Side-chain replacements in an antibody Fv modelled against a sulfhydryl oxidase

A helix-borne tyrosine, offering both an aromatic face and a hydroxyl, distinguished the site on the sulfhydryl oxidase from Aegilops tauschii subsp. strangulata. Glutamates, arginines and a proline-containing loop lay around it. All structures and outcomes were computed, and none was tested by experiment.

Target sequence: MDTKVAPLTKEEVGRATWMLLHTIAAQFPDEPTRQQKRDAKELMALLSRIYPCKECAEHFKEVLKANPVQAGSQAEFSQWLCYVHNVVNRRSKRGEPKQIL

Starting Fv: VH: QVQLQQSGAELVKPGASVKLSCKASGYTFTSDLIYWVKQRPGQGLEWIGEILLSNGDTNFNEKFKSKATLTVDKSSSTAYMQLSSLTSEDSAVYYCTREPGGAYWGQGTLVTVSA VL: DIQMTQSPASLSVSVGETVTITCRASENVLFVLAWYQQKQGKSPQLLVYASNNLLDGVPSRFSGSGSGTQYSLKINSLQSEDFGSYYCQHTFRDPRTFGGGTKLEIK

Here is the predicted structure of the unmutated complex.
Amino acid sequence: MDTKVAPLTKEEVGRATWMLLHTIAAQFPDEPTRQQKRDAKELMALLSRIYPCKECAEHFKEVLKANPVQAGSQAEFSQWLCYVHNVVNRRSKRGEPKQIL
Amino acid sequence: QVQLQQSGAELVKPGASVKLSCKASGYTFTSDLIYWVKQRPGQGLEWIGEILLSNGDTNFNEKFKSKATLTVDKSSSTAYMQLSSLTSEDSAVYYCTREPGGAYWGQGTLVTVSA
Amino acid sequence: DIQMTQSPASLSVSVGETVTITCRASENVLFVLAWYQQKQGKSPQLLVYASNNLLDGVPSRFSGSGSGTQYSLKINSLQSEDFGSYYCQHTFRDPRTFGGGTKLEIK
């Protein structure tokens, strides 16, 4: 059986990653524990180190340095994530300044 | 260290155009997004717009969209801003800076529009 | 556009005093607010980013605080090199607006 499943493109991986991150943020607690706040921060840091695009990962490290994770509540984390998603999109847009899941 | 070197002062007549430059250099992993700020004497700072050095994509403050044109020479890491149809309201110092964080500013370029 | 209302517009103070400058946003800018110092004839210099993060090399007598719509810059034990103008800026959304500035003068 020949399966013609190609490796995901950079755009496909990014889109899937943002879908996952926004889903995590949408389900983040309204009143997170200290450990839950740490987990959110650690997740973003780990992502910036292991993301399967070296240039993207290095850029994301810069974005996180300039915009420390805000995980004091679900609302804060969701809004922070939306903001950094837009920051990332500014660098990668090719004439389509749209927010994407 | 990241440096942003801007072009020298300009004395120009109303109705003319002027082209300002901002050359980026140094060792850094910063964004290649450059943005421009206007400062008139005795007034605050205004964000004009931005350009992505890698591909020339732009975003503008709507106030400046018809006044300013942003371009880039990728090979020399130089951003340009052209100001058109100059009036006395365009007399200001113009700064360039880099994203993210605003930690790196050019030294500013004084533009004086005088009859 | 998000308006940034900065106060006071000017202060006359002595070396050694403590100063607080405030910045109010017309809409929630979350935490995406920076503070700049500008000395006469020089470009703005970043002091604080993301509301309360001090840029490396900035003296610890500077501190930022706030979230949402209300932000402050505090300078403890003012030094002579701290005189100049101070600006807040949000970068939450376009256009990225600045506060009107605070001129800090020696008494």

Heavy- and light-chain positions carry the prefixes H: and L:, and unprefixed residues belong to the target. Numbering is sequential along each chain and follows no antibody scheme. Each mutant was built from and compared with the reference, the best design up to that point.

Mutant 1. L:F92V altered a CDR-L3 phenylalanine that rested against Tyr83. Relative to the reference, it gave an equivalent predicted binder and was not retained. Valine still reached the tyrosine, suggesting that this contact did not require an aromatic partner.

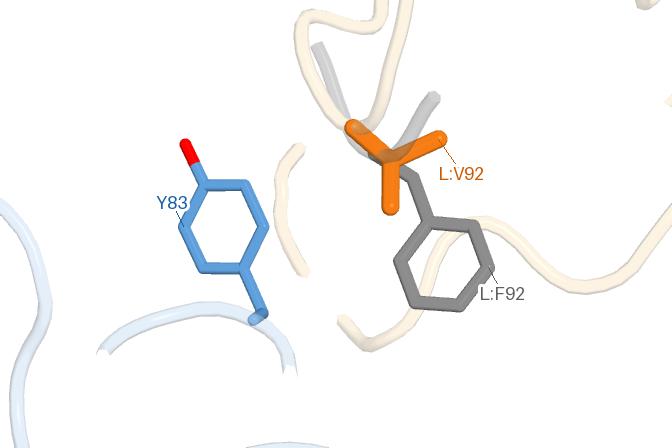
L:F92V beside Tyr83, with the old side chain gray, the new one orange and target residues blue. Throughout, dashed lines are the polar contacts of just the one model drawn; the discussion ignores those that don't recur across predictions.

Mutant 2. L:F31L/Y49T replaced a CDR-L1 phenylalanine touching Gln70 and a framework tyrosine lying over Ala66 and Pro68. Predicted affinity fell sharply, and the pair was discarded. The complex could not be modelled reliably. Shrinking both side chains may have left this loop undersupported, although this mutant alone could not apportion the loss.

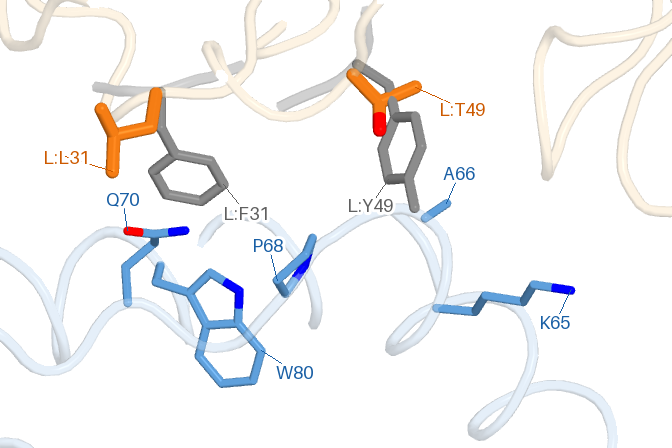
L:F31L/Y49T overlaid on the reference pose, near Ala66, Pro68, Gln70 and Trp80.

Mutant 3. L:T91K/R96F changed a CDR-L3 threonine whose backbone hydrogen-bonded to Tyr83 and an arginine close to the like-charged Arg90. For predicted binding, the pair was neutral, and the reference stood. In a shifted pose, lysine kept the backbone bond and phenylalanine lay against Arg90. H:Ser31 met His59 and H:Tyr35 hydrogen-bonded to Arg90, but L:Asp94 lost its salt bridge to that arginine. Gains and losses apparently cancelled.

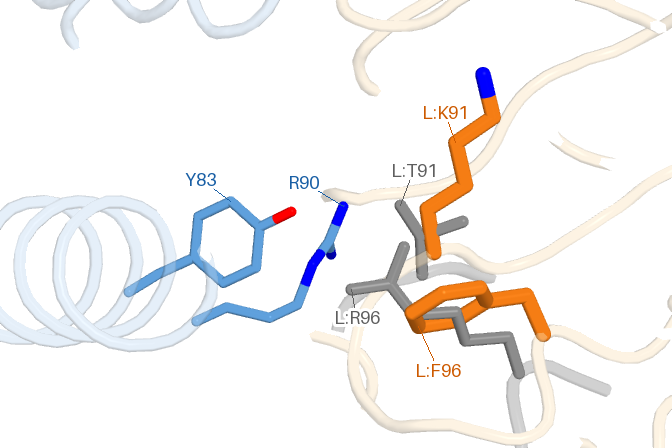
L:T91K/R96F with Tyr83 and Arg90.

Mutant 4. L:F31L, on its own, exchanged the ring touching Gln70 for a branched aliphatic side chain. The predicted effect on binding was strongly unfavorable, and it was dropped. No dependable pose emerged. This replacement was sufficient to explain mutant 2, and hydrophobicity alone seemed a poor substitute for the flat ring.

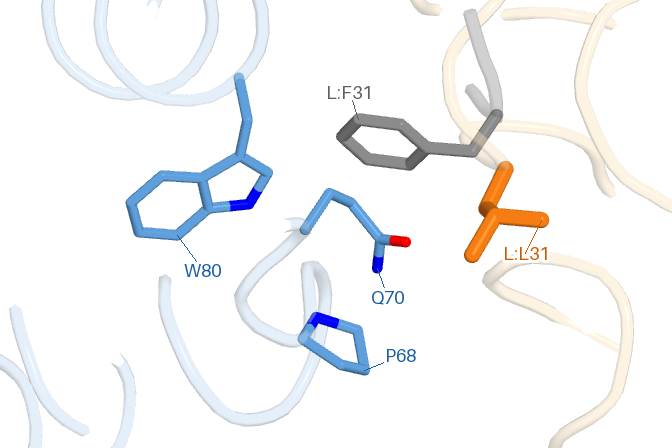
L:F31L near Pro68, Gln70 and Trp80.

Mutant 5. L:F31N put a small amide in place of the same phenylalanine beside Gln70. It made the Fv a poorer predicted binder than the reference and was rejected. The pose was again uncertain. Since neither leucine nor asparagine served, the broad aromatic surface was probably what mattered.

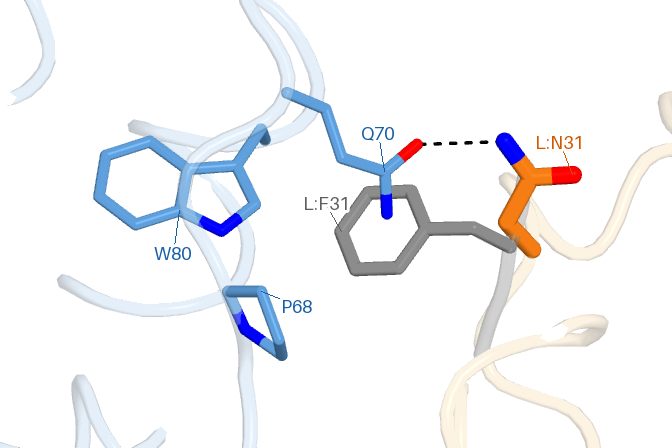
L:F31N near Pro68, Gln70 and Trp80.

Mutant 6. L:N53I replaced a CDR-L2 asparagine that only grazed Pro68. Modelled affinity dropped steeply, so asparagine stayed. No reliable pose was found, and so marginal a contact did not explain the loss. The amide's polarity or its influence on loop shape may have been important.

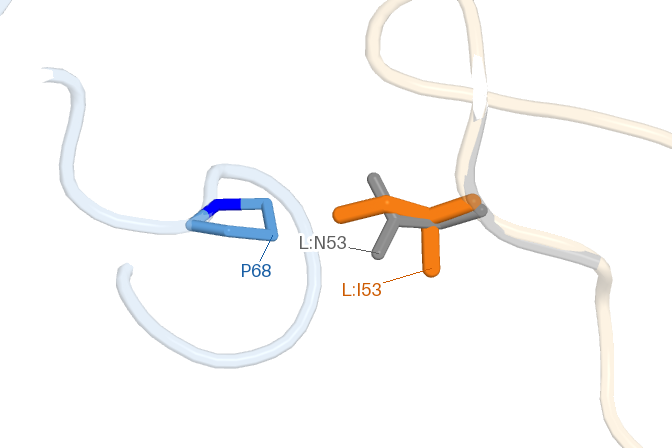
L:N53I overlaid on the reference pose, beside Pro68.

Mutant 7. L:Y49S/F92L shortened the tyrosine over Ala66 and Pro68 and removed the ring against Tyr83. The pair was beneficial for predicted binding and became the reference. The pose shifted: serine hydrogen-bonded to the Ala66 backbone, while leucine scarcely reached Tyr83. H:Arg98 formed a salt bridge with Glu62, L:Phe31 met Tyr83, and L:Asn53 bonded to the Lys65 backbone, although H:Phe29 left Glu62. The small serine may have allowed a closer approach, but neither replacement was tested alone.

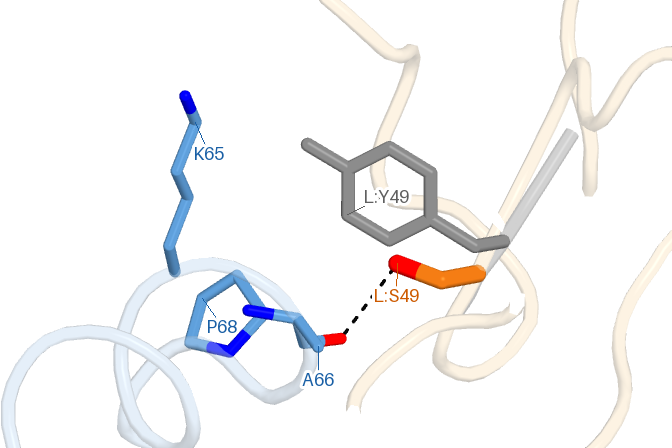
L:Y49S with Lys65, Ala66 and Pro68.

Mutant 8. H:F29A/R98Y changed a CDR-H1 phenylalanine now without stable target contact and the CDR-H3 arginine paired with Glu62. The computed effect on binding was unfavorable, and the reference was kept. Neither new residue engaged the target consistently. Loss of the salt bridge was a plausible cause, though removing the phenylalanine could also have loosened CDR-H1.

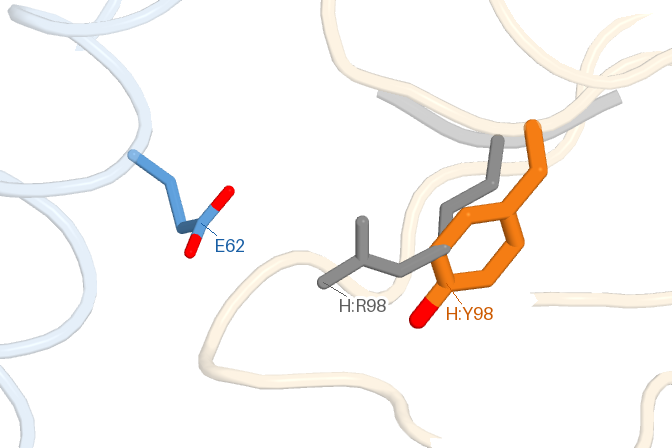
H:R98Y beside Glu62.

Mutant 9. H:L52E/D57M replaced a CDR-H2 leucine lying against Arg91 and an aspartate at the fringe of Ser92, Lys93 and Arg94. The result was a far poorer predicted binder, which was set aside. With no trustworthy pose, the cause remained open. Arg91 may have suited a nonpolar partner along its stem, or the basic loop may have favored the aspartate.

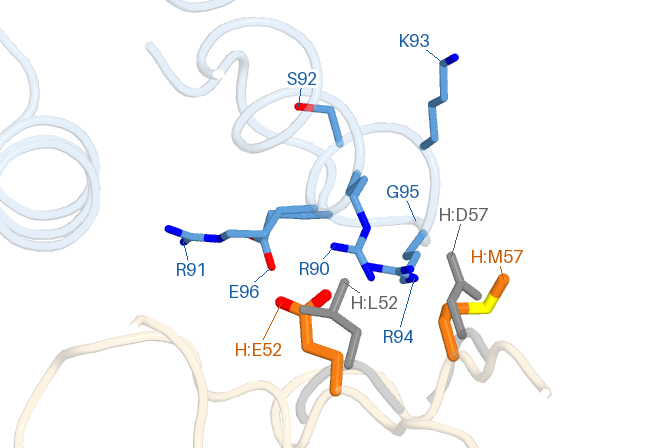
H:L52E/D57M beside the stretch from Arg90 to Glu96.

Mutant 10. H:D32F replaced a CDR-H1 aspartate that made only glancing contact with Arg91. Predicted affinity rose, and this mutant became the reference. The ring settled against Glu58, His59 and Glu62. H:Thr28 gained contact with Glu55 and hydrogen bonds to Glu58, while L:Phe31 lost Gln70. The replacement probably helped both by covering helix surface and by removing negative charge near the glutamates.

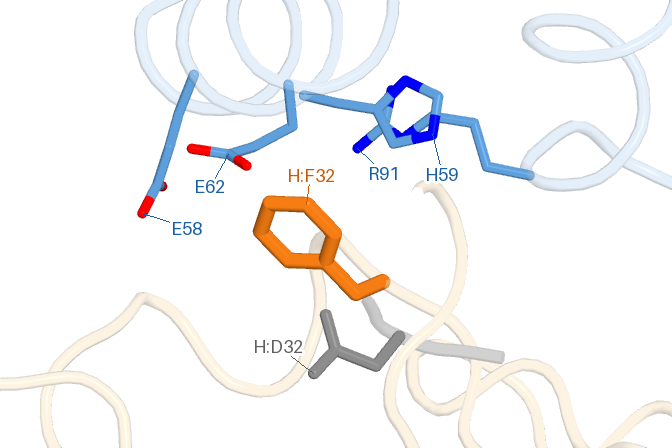
H:D32F with Glu58, His59, Glu62 and Arg91.

Mutant 11. L:V29I/V32P changed two CDR-L1 valines, the first without lasting target contact and the second against Tyr83. For modelled binding, the pair was highly beneficial and was carried forward. Isoleucine remained off the target, and proline kept the Tyr83 contact. H:Thr30 hydrogen-bonded to Glu55, H:Ser31 lay against it, and H:Glu99 succeeded H:Glu50 as the salt-bridge partner of Arg90. H:Thr28 lost its Glu55 contact and its backbone bond to Glu58. A firmer CDR-L1 may have reseated the Fv, but the individual contributions were unresolved.

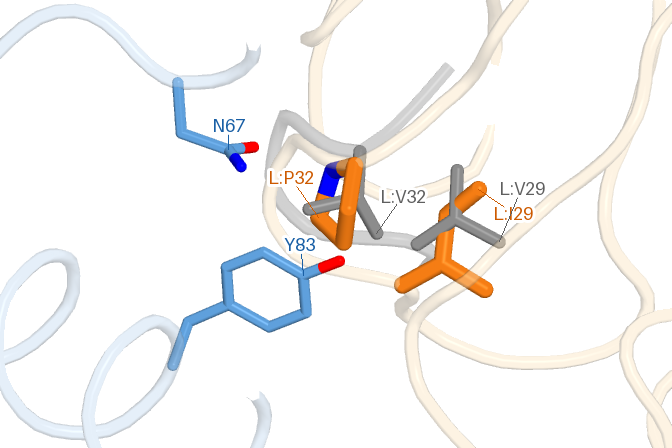
L:V29I/V32P with Asn67 and Tyr83.

Mutant 12. L:D94L replaced the CDR-L3 aspartate that had originally paired with Arg90 but no longer held a stable target contact. The predicted effect was strongly unfavorable, and aspartate was retained. Leucine also made no steady contact. Despite new heavy-chain hydrogen bonds to Glu55, Glu58 and His59, L:Phe31 lost Trp80, L:Thr91 lost its backbone bond to Tyr83, and H:Pro100 left His59. The aspartate may have acted indirectly, through loop shape or charge balance near Arg90.

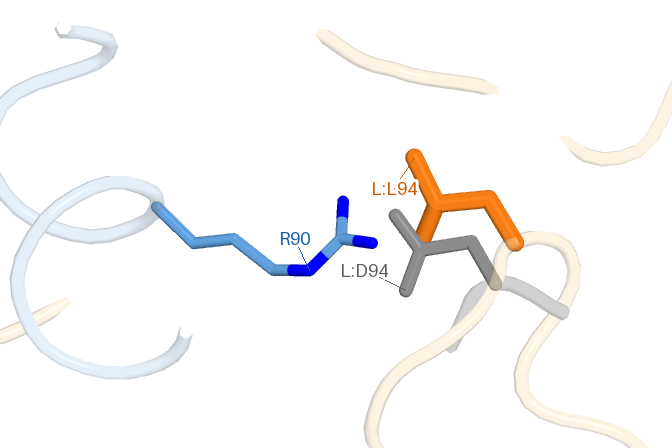
L:D94L near Arg90.

Mutant 13. H:F32Y/G101P added a hydroxyl to the ring against Glu58, His59 and Glu62 and replaced a CDR-H3 glycine that brushed Ala66. Relative to the reference, this gave a weaker predicted binder, which was not pursued. Tyrosine hydrogen-bonded to Glu62 but lost Glu58, and proline only skimmed Glu62 and Ala66. H:Thr28, H:Thr30 and H:Ser31 lost interactions with Glu55 or Glu58. Either the hydroxyl or a stiffer CDR-H3 could have displaced CDR-H1.

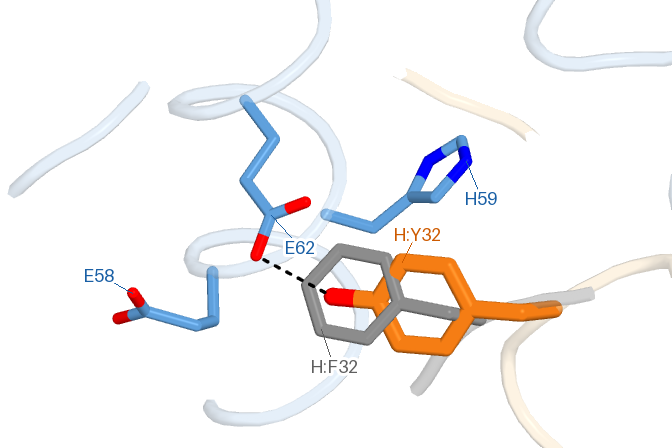
H:F32Y with Glu58, His59 and Glu62.

Mutant 14. H:S31Y/F32D enlarged a serine that touched Glu55 and hydrogen-bonded to Glu58 and, through its backbone, Arg91. It also reverted the ring against Glu58, His59 and Glu62 to aspartate. Computed affinity fell, leaving the reference unchanged. Tyrosine kept Glu55 and Arg91, but both it and H:Thr28 lacked the former Glu58 bonds, and a new L:Asp56–Lys65 salt bridge did not compensate. Aspartate sat near the like-charged Glu62, a likely penalty consistent with mutant 10.

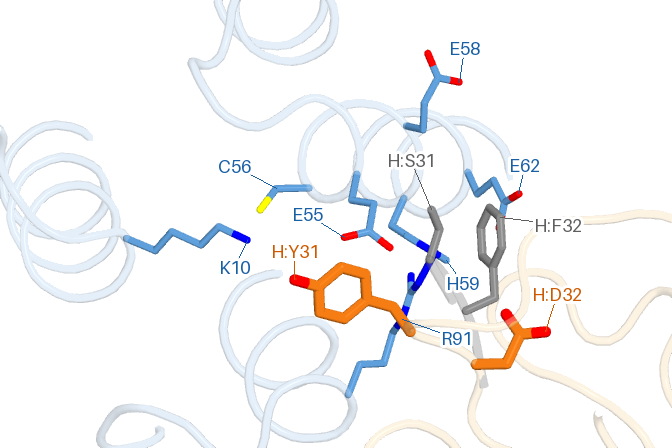
H:S31Y/F32D with Glu55, Glu58, His59, Glu62 and Arg91.

Mutant 15. H:L52F/P100D replaced the leucine against Arg91 and a CDR-H3 proline now resting on His59, Glu62 and Val63. The pair was detrimental to predicted binding and was not adopted. Phenylalanine contacted Arg90 instead, and aspartate hydrogen-bonded to His59 but lost Glu62 and Val63. H:Glu50 regained Arg90, while the H:Ser31–Glu55, L:Phe31–Gln70 and L:Thr91–Arg90 interactions lapsed. A carboxylate probably suited this partly acidic, partly nonpolar patch poorly, though the bulkier H:Phe52 may have contributed.

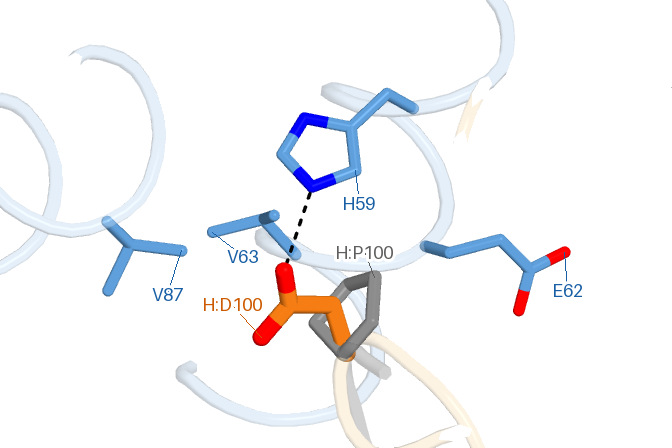
H:P100D with His59, Glu62, Val63 and Val87.

Mutant 16. H:N59T and L:S49Q together changed a CDR-H2 asparagine at the edge of Arg94 and the serine bonded to the Ala66 backbone. The modelled effect on binding was unfavorable, and both were discarded. Threonine had no stable contact, and glutamine touched Ala66 without the hydrogen bond. H:Leu33 met Arg91, and Arg90 exchanged H:Glu99 and L:Thr91 for H:Glu50 and L:Asp94. Glutamine may have been too long to reproduce the serine's bond, although its effect was not isolated.

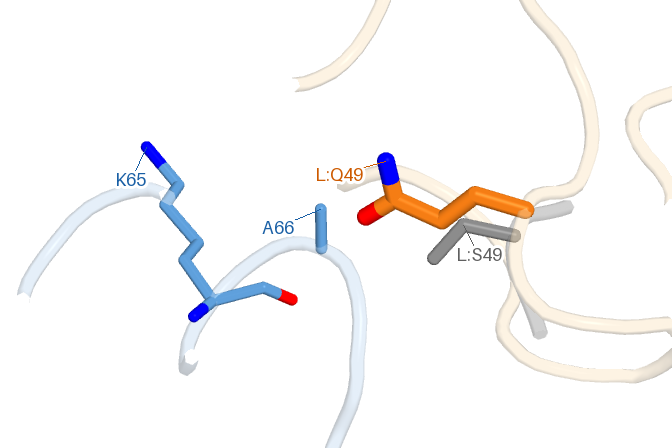
L:S49Q with Lys65 and Ala66.

The best design overall was mutant 11, carrying H:D32F and L:V29I/V32P/Y49S/F92L. It had a confidently modelled interface and was predicted to bind far better than the starting Fv.

Final Fv: VH: QVQLQQSGAELVKPGASVKLSCKASGYTFTSFLIYWVKQRPGQGLEWIGEILLSNGDTNFNEKFKSKATLTVDKSSSTAYMQLSSLTSEDSAVYYCTREPGGAYWGQGTLVTVSA VL: DIQMTQSPASLSVSVGETVTITCRASENILFPLAWYQQKQGKSPQLLVSASNNLLDGVPSRFSGSGSGTQYSLKINSLQSEDFGSYYCQHTLRDPRTFGGGTKLEIK

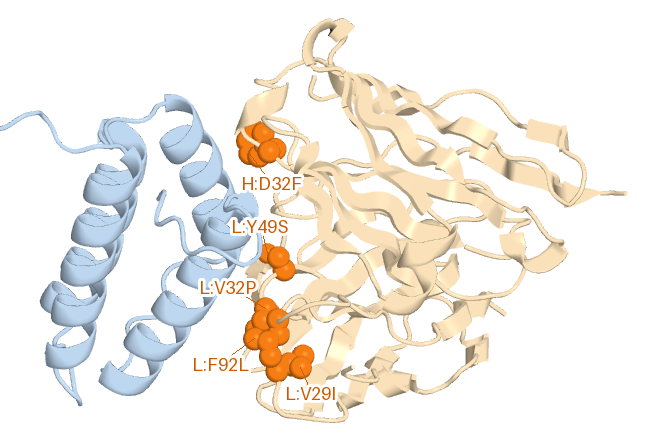
The final complex, with the target pale blue, the binder pale orange and side chains differing from the start as orange spheres.

Along the acidic helix, the predictions favored phenylalanine at H:32 against Glu58, His59 and Glu62, with proline at H:100 and arginine at H:98 also engaging Glu62. Small hydroxyl side chains at H:28, H:30 and H:31 supplied hydrogen bonds to Glu55 and Glu58. The basic region was met by glutamate at H:99 for Arg90 and leucine at H:52 for Arg91.

In the light chain, they favored an aromatic ring at L:31 against Gln70, Trp80 and Tyr83, together with the L:Ile29/Pro32 pair. Serine at L:49 and asparagine at L:53 bonded to the backbone of Ala66 and Lys65, and L:Thr91 bonded to Tyr83 and Arg90. Position L:92 appeared tolerant of smaller nonpolar residues.

The predictions argued against losing the L:31 ring, placing carboxylates beside Glu62, and putting hydrophobic residues at L:53 or L:94, even where the existing polar side chain made little direct contact.